Antibody variants against an XRE family transcriptional regulator

Target, an XRE family transcriptional regulator from Alphaproteobacteria (possibly a single domain): MSGRGRLAWNLRLLRGARGLSQETLAVDAGVAAPYLSGIERGVRNPTVDVLDRLAGALGVEIDALLRAPDADDTPPMPLRAGRKPGRPRTPKAGYTG

Starting antibody Fv and first reference, with heavy (HC) and light (LC) chains each numbered sequentially: VH: QVQLVQSGAEVKKPGASVKVSCKASGYNSTLKNINWVRQAPGQGLEWMGWINFYDGKADYAQKVQGRVTMTADTSTSTAYMDLRSLRSDDTAVYYCARGDFTSRLFGMDVWGQGTTVTVSS VL: DIVMTQTPLSLSVTPGQPASISCKSSQSFDFGFAYLLFYWYLQKPGQPPQLLIYEASKRASGVPDRFSGSGSGTDFTLKISRVEAEDVGIYYCMQMAQLPYTFGQGTKVEIK

Here is the predicted structure of the unmutated complex.
């Protein structure tokens, strides 16, 4: 998996765990929301300084953003919108709601 | 090695407030996220919330929402948890915790020694 | 809130024998790889909790290899291949994949 793929994967995981929308994380990290969306789609190559700000806003060390999955893990699927029990905050993908 | 040192035990009456401090000291004592976890006597662990030192934002467990404020003073590497309108069921040991230098995402591998708060009439 | 249910709540184990603790979440998490935000903690008598397992299956630094974690989705397991006297205490699972973050009720492990 490429570095951009790992970054996209880990950002979606960690942002979801914090219950943050892309827009909210972008504001917290001081980046434009379309730029963050592009990072999560794997089409942007952010600087180390951008990675530092994203890691800080998520409350993790920078290496968490580039963590490789174990060999038998599958890449995260885009999350669907909406599920009712314990309804989490965005990110939306993989459920209606 | 980083250590979290908490303020001393407190005895309070119902309706009062308590403010527990958690100071990071030692090598690389910069705070990141500080979790607060409490444990009533003979009971399990309960996550109360956390504060992100990067942006000063906190997330709280719903059970304590409205009664708790978590703050940070980056100049002293100290986190604070202020719990108001105390009740007898707030009697517990209160822990602060953070991740050490390795990325365990949000994991809590450095814990303070605990602060006993007793609420009794 | 996600409820994390541990079974059993208490274990009494002869030294040298295996132990197994189950932790089940009340619902699925919203996104893939949520197991990466699943943890086990051990609280020995009179001590603060300590991290035992992170990412569902990885041992924290200094944790003996007789401890192993596994699981994904809603079902997670901690196994101790041979229980020793120093393993007594209360074991807690925890999820940090979805706010509010929650612990299991704890499993007390003691020596027969």
């Amino acid at each position: 998996m490429s570095g951009r793929g790992r970054l996209a994967w880990n950002l979606r995981l960690l942002r979801g765990a914090r219950g943050l929308s892309q827009e909210t994380l972008a504001v917290d990290a001081g980046v434009a929301a379309p730029y963050l969306s592009g990072i999560e789609r794997g089409v942007r190559n952010p600087t180390v300084d951008v990675l530092d700000r994203l890691a800080g806003a998520l409350g993790v060390e920078i290496d968490a953003l580039l963590r490789a999955p174990d060999a038998d893990d599958t890449p995260p699927m885009p999350l669907r919108a909406g599920r009712k029990p314990g309804r989490p905050r965005t990110p939306k993908a993989g459920y209606t709601g | 090695q980083v250590q979290l040192v908490q303020s001393g035990a407190e005895v309070k009456k119902p309706g009062a407030s308590v403010k527990v401090s958690c100071k990071a000291s030692g090598y690389n004592s910069t705070l990141k996220n500080i979790n607060w976890v409490r444990q009533a006597p003979g009971q399990g662990l309960e996550w109360m919330g956390w504060i992100n030192f990067y942006d000063g934002k906190a997330d709280y467990a719903q059970k304590v929402q409205g009664r708790v404020t978590m703050t940070a003073d980056t100049s002293t590497s100290t986190a604070y948890m202020d719990l108001r309108s105390l009740r007898s069921d707030d009697t517990a040991v209160y822990y602060c915790a953070r991740g050490d230098f390795t990325s365990r995402l949000f994991g809590m591998d450095v814990w303070g020694q605990g602060t006993t708060v007793t609420v009794s009439s | 809130d996600i409820v994390m249910t541990q079974t059993p709540l208490s274990l009494s184990v002869t030294p040298g024998q295996p132990a197994s603790i189950s932790c089940k979440s009340s619902q699925s998490f919203d996104f893939g790889f949520a197991y990466l935000l699943f943890y086990w903690y051990l609280q020995k008598p009179g001590q603060p909790p300590q991290l035992l397992i992170y990412e569902a299956s990885k041992r924290a630094s200094g944790v003996p290899d007789r401890f192993s974690g596994s699981g994904s989705g809603t079902d997670f397991t901690l196994k101790i291949s041979r229980v020793e006297a120093e393993d007594v205490g209360i074991y807690y699972c925890m999820q940090m994949a979805q706010l509010p973050y929650t612990f299991g009720q704890g499993t007390k492990v003691e020596i027969k």

All structures and binding effects here are model predictions, not experimental findings.

1. Does LC D30V with LC Y35K raise, lower or preserve predicted binding? Prediction: It raises it, and this variant becomes the reference. In CDR-L1, LC Tyr35 hydrogen-bonds to target Asp73, whereas Lys35 forms a salt bridge with target Asp72. LC Asp30 only grazes target Arg83, and Val30 has no lasting contact. A positive charge plausibly suits this acidic stretch, but neither substitution is tested alone.

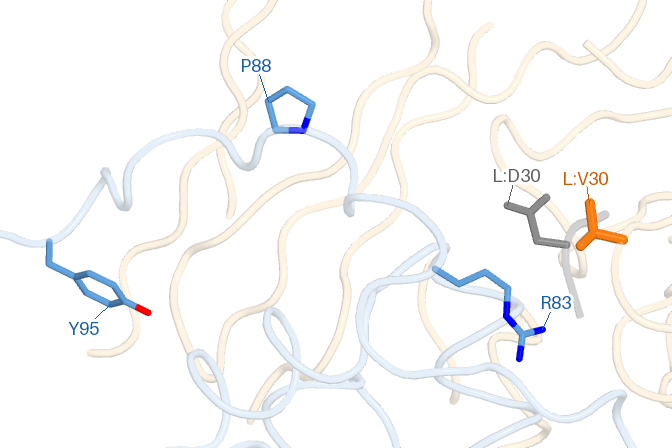
LC D30V, with the old side chain gray, the new one orange, and target Arg83, Pro88 and Tyr95 blue. Only one of the repeated predictions is pictured each time, with dashes for its possible hydrogen bonds; the text follows the consensus of the predictions, so the two can differ.

2. How does HC T102Y with LC K58H rate for modelled binding? Prediction: Very harmful, most likely. In the reference, LC Lys58 forms a salt bridge with target Asp70, and HC Thr102 brushes target Asp63. The variant cannot be placed reliably on the target. A mostly neutral histidine may forfeit the bridge, or tyrosine may crowd CDR-H3.

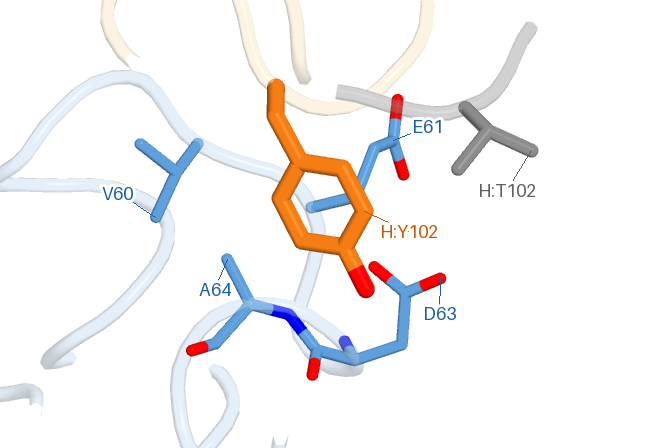
HC T102Y, overlaid beside target Val60, Glu61, Asp63 and Ala64.

3. Would LC L36T be expected to damage the interface? Prediction: Yes, binding likely suffers greatly. LC Leu36 rests against target Trp9, Leu13 and Asp73, and with threonine no dependable binding arrangement emerges. The shorter, more polar side chain probably covers this largely hydrophobic patch poorly.

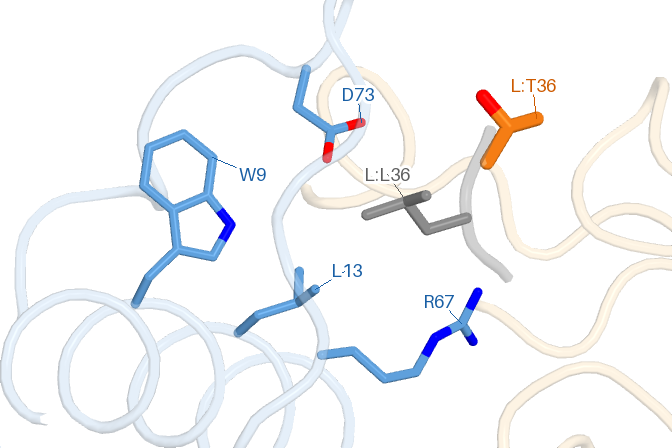
LC L36T with target Trp9, Leu13, Arg67 and Asp73.

4. True or false: HC D55N with LC Y101P is predicted to bind less tightly than the reference? Prediction: True, much less tightly. HC Asp55 lies near the like-charged target Asp28, while Asn55 hydrogen-bonds to that residue's backbone, which looks favorable. However, LC Tyr101 hydrogen-bonds to the backbone of target Ala17, and Pro101 makes no stable contact. The antibody shifts, and the cost of proline may outweigh any gain from asparagine.

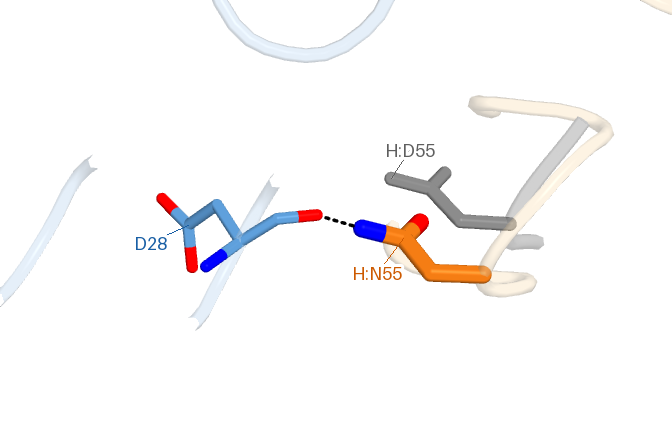
HC D55N, overlaid beside target Asp28.

5. Does LC F31H with LC Y101P raise, lower or preserve predicted binding? Prediction: It lowers it. LC Phe31 lies against target Gly16 and Leu79, while the more polar His31 only skims target Gly16, Pro76 and Met77. LC Pro101 again gives up the hydrogen bond to target Ala17. Either loss could be responsible.

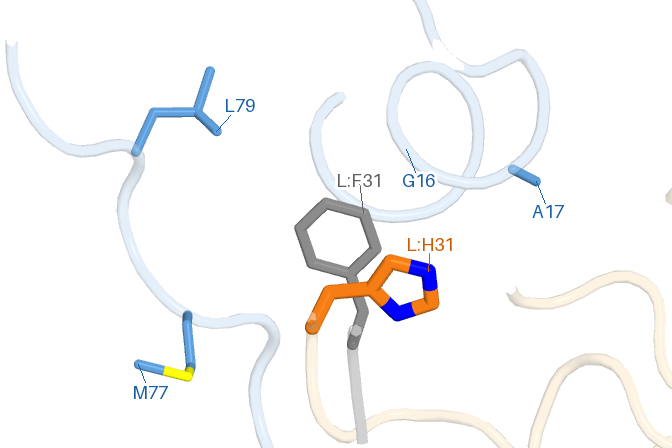
LC F31H with target Gly16, Ala17, Met77 and Leu79.

6. How does HC T102N with HC F106W rate for modelled binding? Prediction: Harmful, most likely. HC Phe106 contacts target Leu14, Arg18 and Val60, whereas Trp106 meets target Leu13, Leu14 and Ala17. HC Asn102 trades a faint touch on target Asp63 for contact with Val60 and a hydrogen bond to the Glu61 backbone. Yet the antibody moves, and HC Asn52 loses its hydrogen bonds to target Gly56 and Ala57, perhaps outweighing the local gains.

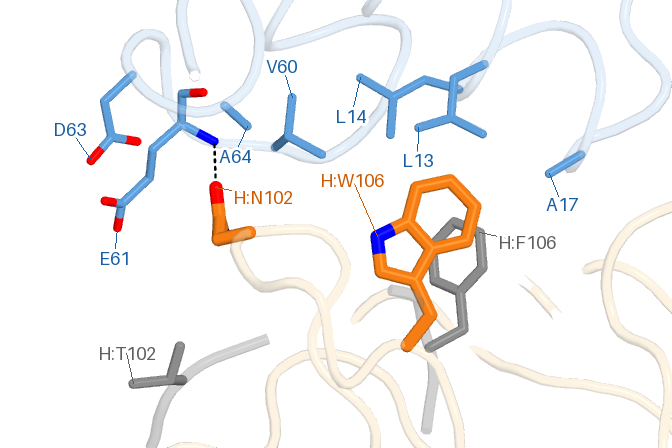
HC F106W and T102N, overlaid beside target Leu13, Leu14, Ala17, Val60 and Glu61.

7. Would HC D55N with HC T102S be expected to damage the interface? Prediction: No, binding likely benefits, and both substitutions join the reference. HC Asn55 removes a negative charge near target Asp28, touching it only lightly. HC Ser102 hydrogen-bonds to target Asp63, which threonine merely brushes. Elsewhere, contacts form with target Gly59 and Glu61, though HC Asp59 loses its salt bridge to target Arg18. Reduced repulsion and the new hydrogen bond may both contribute.

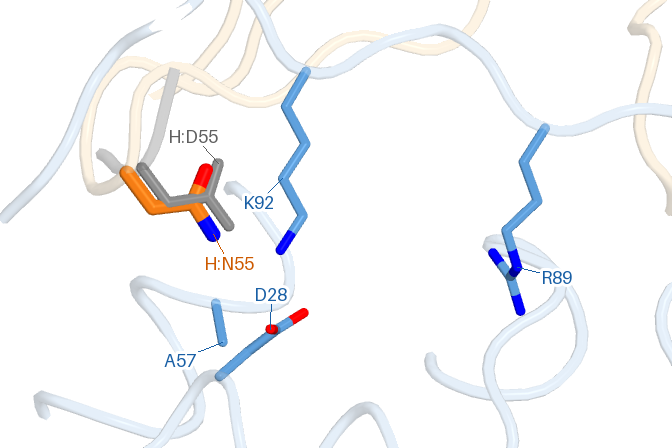
HC D55N with target Asp28, Ala57, Arg89 and Lys92.

8. True or false: HC G56K with LC P100T is predicted to bind less tightly than the reference? Prediction: True, by a wide margin. Neither position keeps contact with the target before or after, yet the antibody shifts and LC Tyr101 loses hydrogen bonds to target Ala17 and Arg18. Glycine permits unusual backbone angles and proline restricts the backbone, so replacing them may reshape the loops.

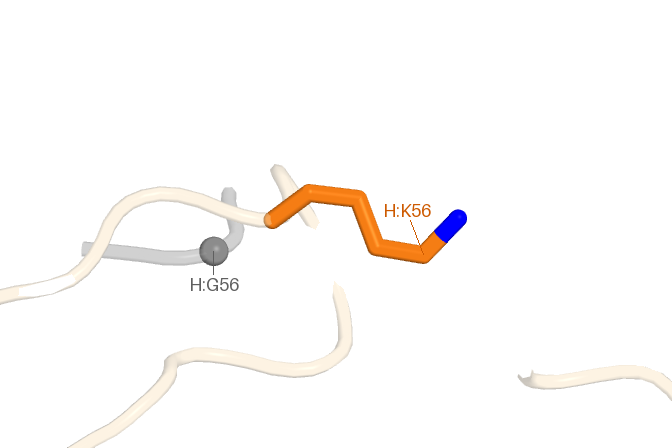
HC G56K, with no target residue near enough to draw.

9. Does LC L37F raise, lower or preserve predicted binding? Prediction: It lowers it. LC Leu37 touches target Leu13, and Phe37 also reaches target Leu14 and Ala17. The antibody settles differently, however, and HC Asn33 and Trp50 let go of target Gly59. The larger ring may push the heavy chain out of place.

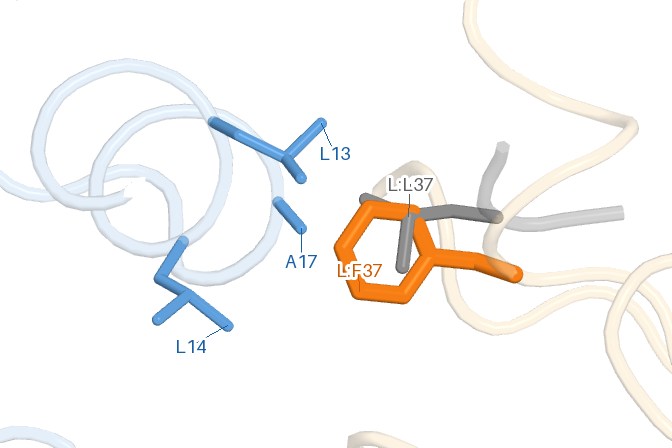
LC L37F with target Leu13, Leu14 and Ala17.

10. How does HC F106Y with LC Y101P rate for modelled binding? Prediction: Very harmful, most likely. HC Phe106 nestles among target Leu14, Ala17, Arg18 and Val60, while LC Tyr101 hydrogen-bonds to target Ala17 and Arg18. Neither replacement holds a contact, and the antibody moves. An added hydroxyl may be unwelcome in that largely nonpolar site, but its effect cannot be separated from the proline's.

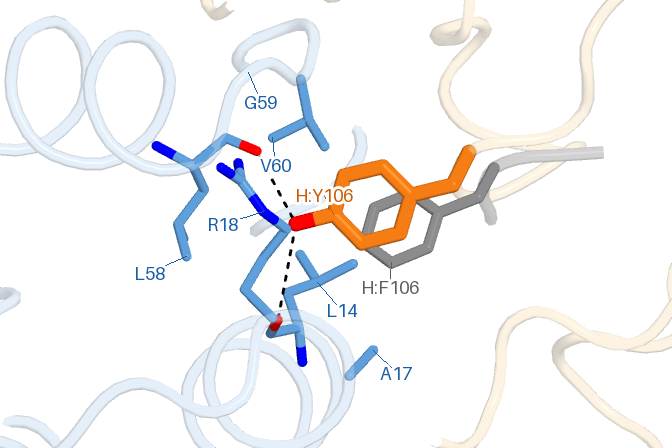
HC F106Y with target Leu14, Ala17, Arg18 and Val60.

11. Would LC E55D be expected to damage the interface? Prediction: Yes, binding likely suffers greatly. LC Asp55 keeps glutamate's salt bridge with target Arg67 and is no longer close to the like-charged target Asp70 and Asp73. Elsewhere, LC Tyr101 loses its hydrogen bond to target Arg18. These contacts do not explain so large a drop.

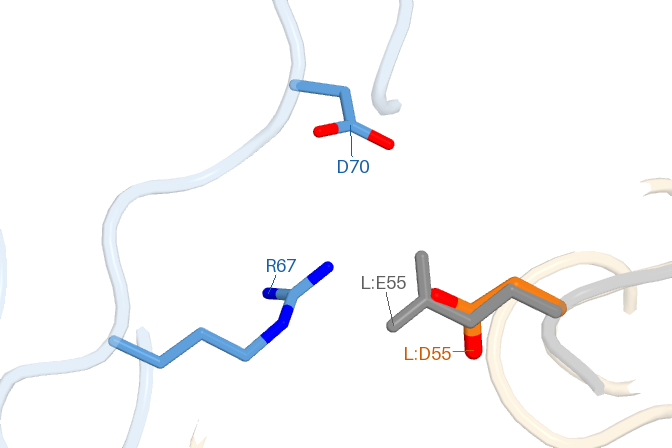
LC E55D with target Arg67 and Asp70.

12. True or false: LC F33Y is predicted to bind less tightly than the reference? Prediction: True, it binds less tightly. Both rings lie against target Leu13 and Pro76, so local contacts offer no explanation. The hydroxyl may act indirectly, since HC Trp50, Phe101 and Leu105 lose contact with target Gly59, Glu61 and Arg67, respectively.

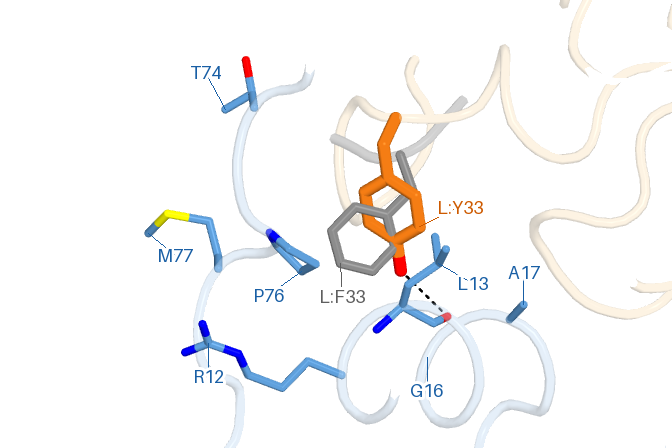
LC F33Y with target Arg12, Leu13, Gly16 and Pro76.

13. Does HC N33Y with HC S103N raise, lower or preserve predicted binding? Prediction: It lowers it. HC Asn33 hydrogen-bonds to the backbone of target Gly59. Tyr33 instead bonds to target Arg18 and leans on Leu58 and Gly59, while HC Trp50 loses its contact with that glycine. HC Asn103 drops serine's faint touch on target Arg67. The compact backbone bond may matter more than added surface, though neither substitution is isolated.

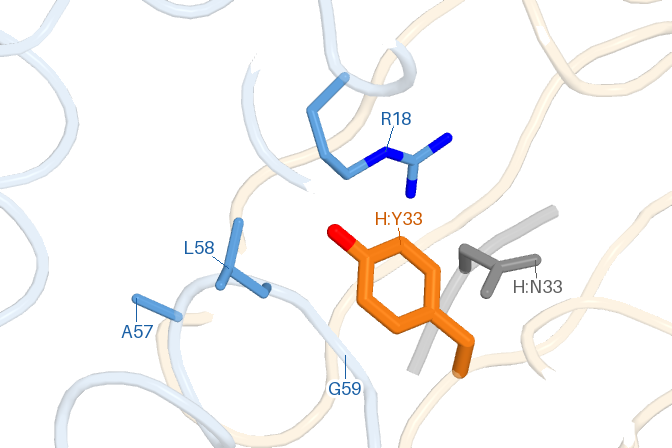
HC N33Y with target Arg18, Ala57, Leu58 and Gly59.

14. How does LC G32S with LC F33I rate for modelled binding? Prediction: Harmful, most likely. LC Phe33 covers target Leu13 and Pro76, whereas Ile33 meets target Trp9. LC Ser32 loses glycine's glancing contact with target Thr74. Losing the flat ring, the flexible glycine or both may spoil the fit of CDR-L1.

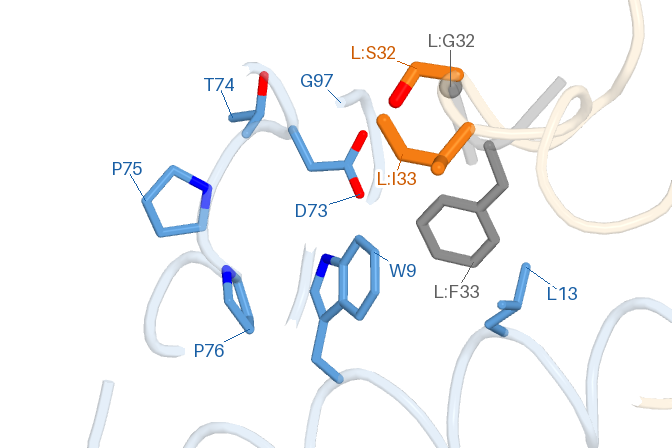
LC F33I and G32S with target Trp9, Leu13, Thr74 and Pro76.

15. Would HC D100Y be expected to damage the interface? Prediction: No, binding likely benefits, and this variant becomes the reference. HC Asp100 has no lasting contact, while Tyr100 rests against target Glu61. The antibody shifts, HC Ser102 also meets that glutamate, and HC Phe101 exchanges packing against it for a backbone-to-backbone hydrogen bond. HC Phe106 leaves target Leu14 and Ala17. A neutral ring probably suits the acidic surroundings of target Glu61 better than a carboxylate does.

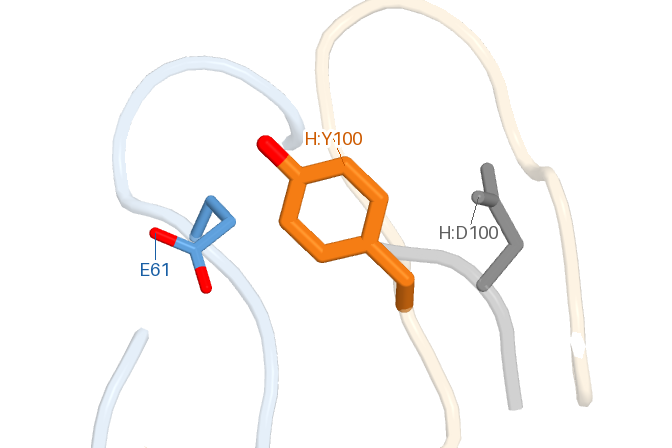
HC D100Y with target Glu61.

The best design overall is variant 15, which carries LC D30V and Y35K with HC D55N, D100Y and T102S. It is predicted to bind far better than the start, and its interface is modelled with confidence.

Its sequence: VH: QVQLVQSGAEVKKPGASVKVSCKASGYNSTLKNINWVRQAPGQGLEWMGWINFYNGKADYAQKVQGRVTMTADTSTSTAYMDLRSLRSDDTAVYYCARGYFSSRLFGMDVWGQGTTVTVSS VL: DIVMTQTPLSLSVTPGQPASISCKSSQSFVFGFAKLLFYWYLQKPGQPPQLLIYEASKRASGVPDRFSGSGSGTDFTLKISRVEAEDVGIYYCMQMAQLPYTFGQGTKVEIK

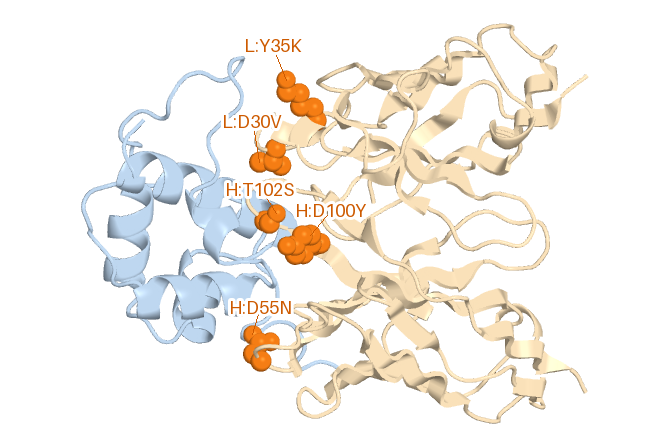
The final complex, with the target pale blue, the antibody pale orange and side chains that differ from the start as orange spheres.

The predictions favor a heavy chain that grips the target backbone from Gly56 to Glu61, using compact amides at HC Asn33 and Asn52 and the backbone of HC Phe101. Aromatic HC Trp50, Tyr54 and Tyr100 add packing, and small HC Ser102 fits beside target Glu61. Acidic target residues suit positive or neutral partners: HC Lys57, LC Lys35 and LC Lys58 pair with target Asp28, Asp72 and Asp70, respectively, and the best design has no acid at HC 55 or 100.

Along the target helix from Trp9 to Arg18, they favor phenylalanine at LC 31 and 33, leucine at LC 36 and 37, and a hydrogen-bonding tyrosine at LC 101. Single substitutions argue against a small polar residue at LC 36, extra bulk at LC 37, a ring hydroxyl at LC 33 and a shorter acid at LC 55. Paired substitutions argue, less conclusively, against proline at LC 101, larger side chains at HC 33, 102 and 106, and replacing HC Gly56 or LC Pro100.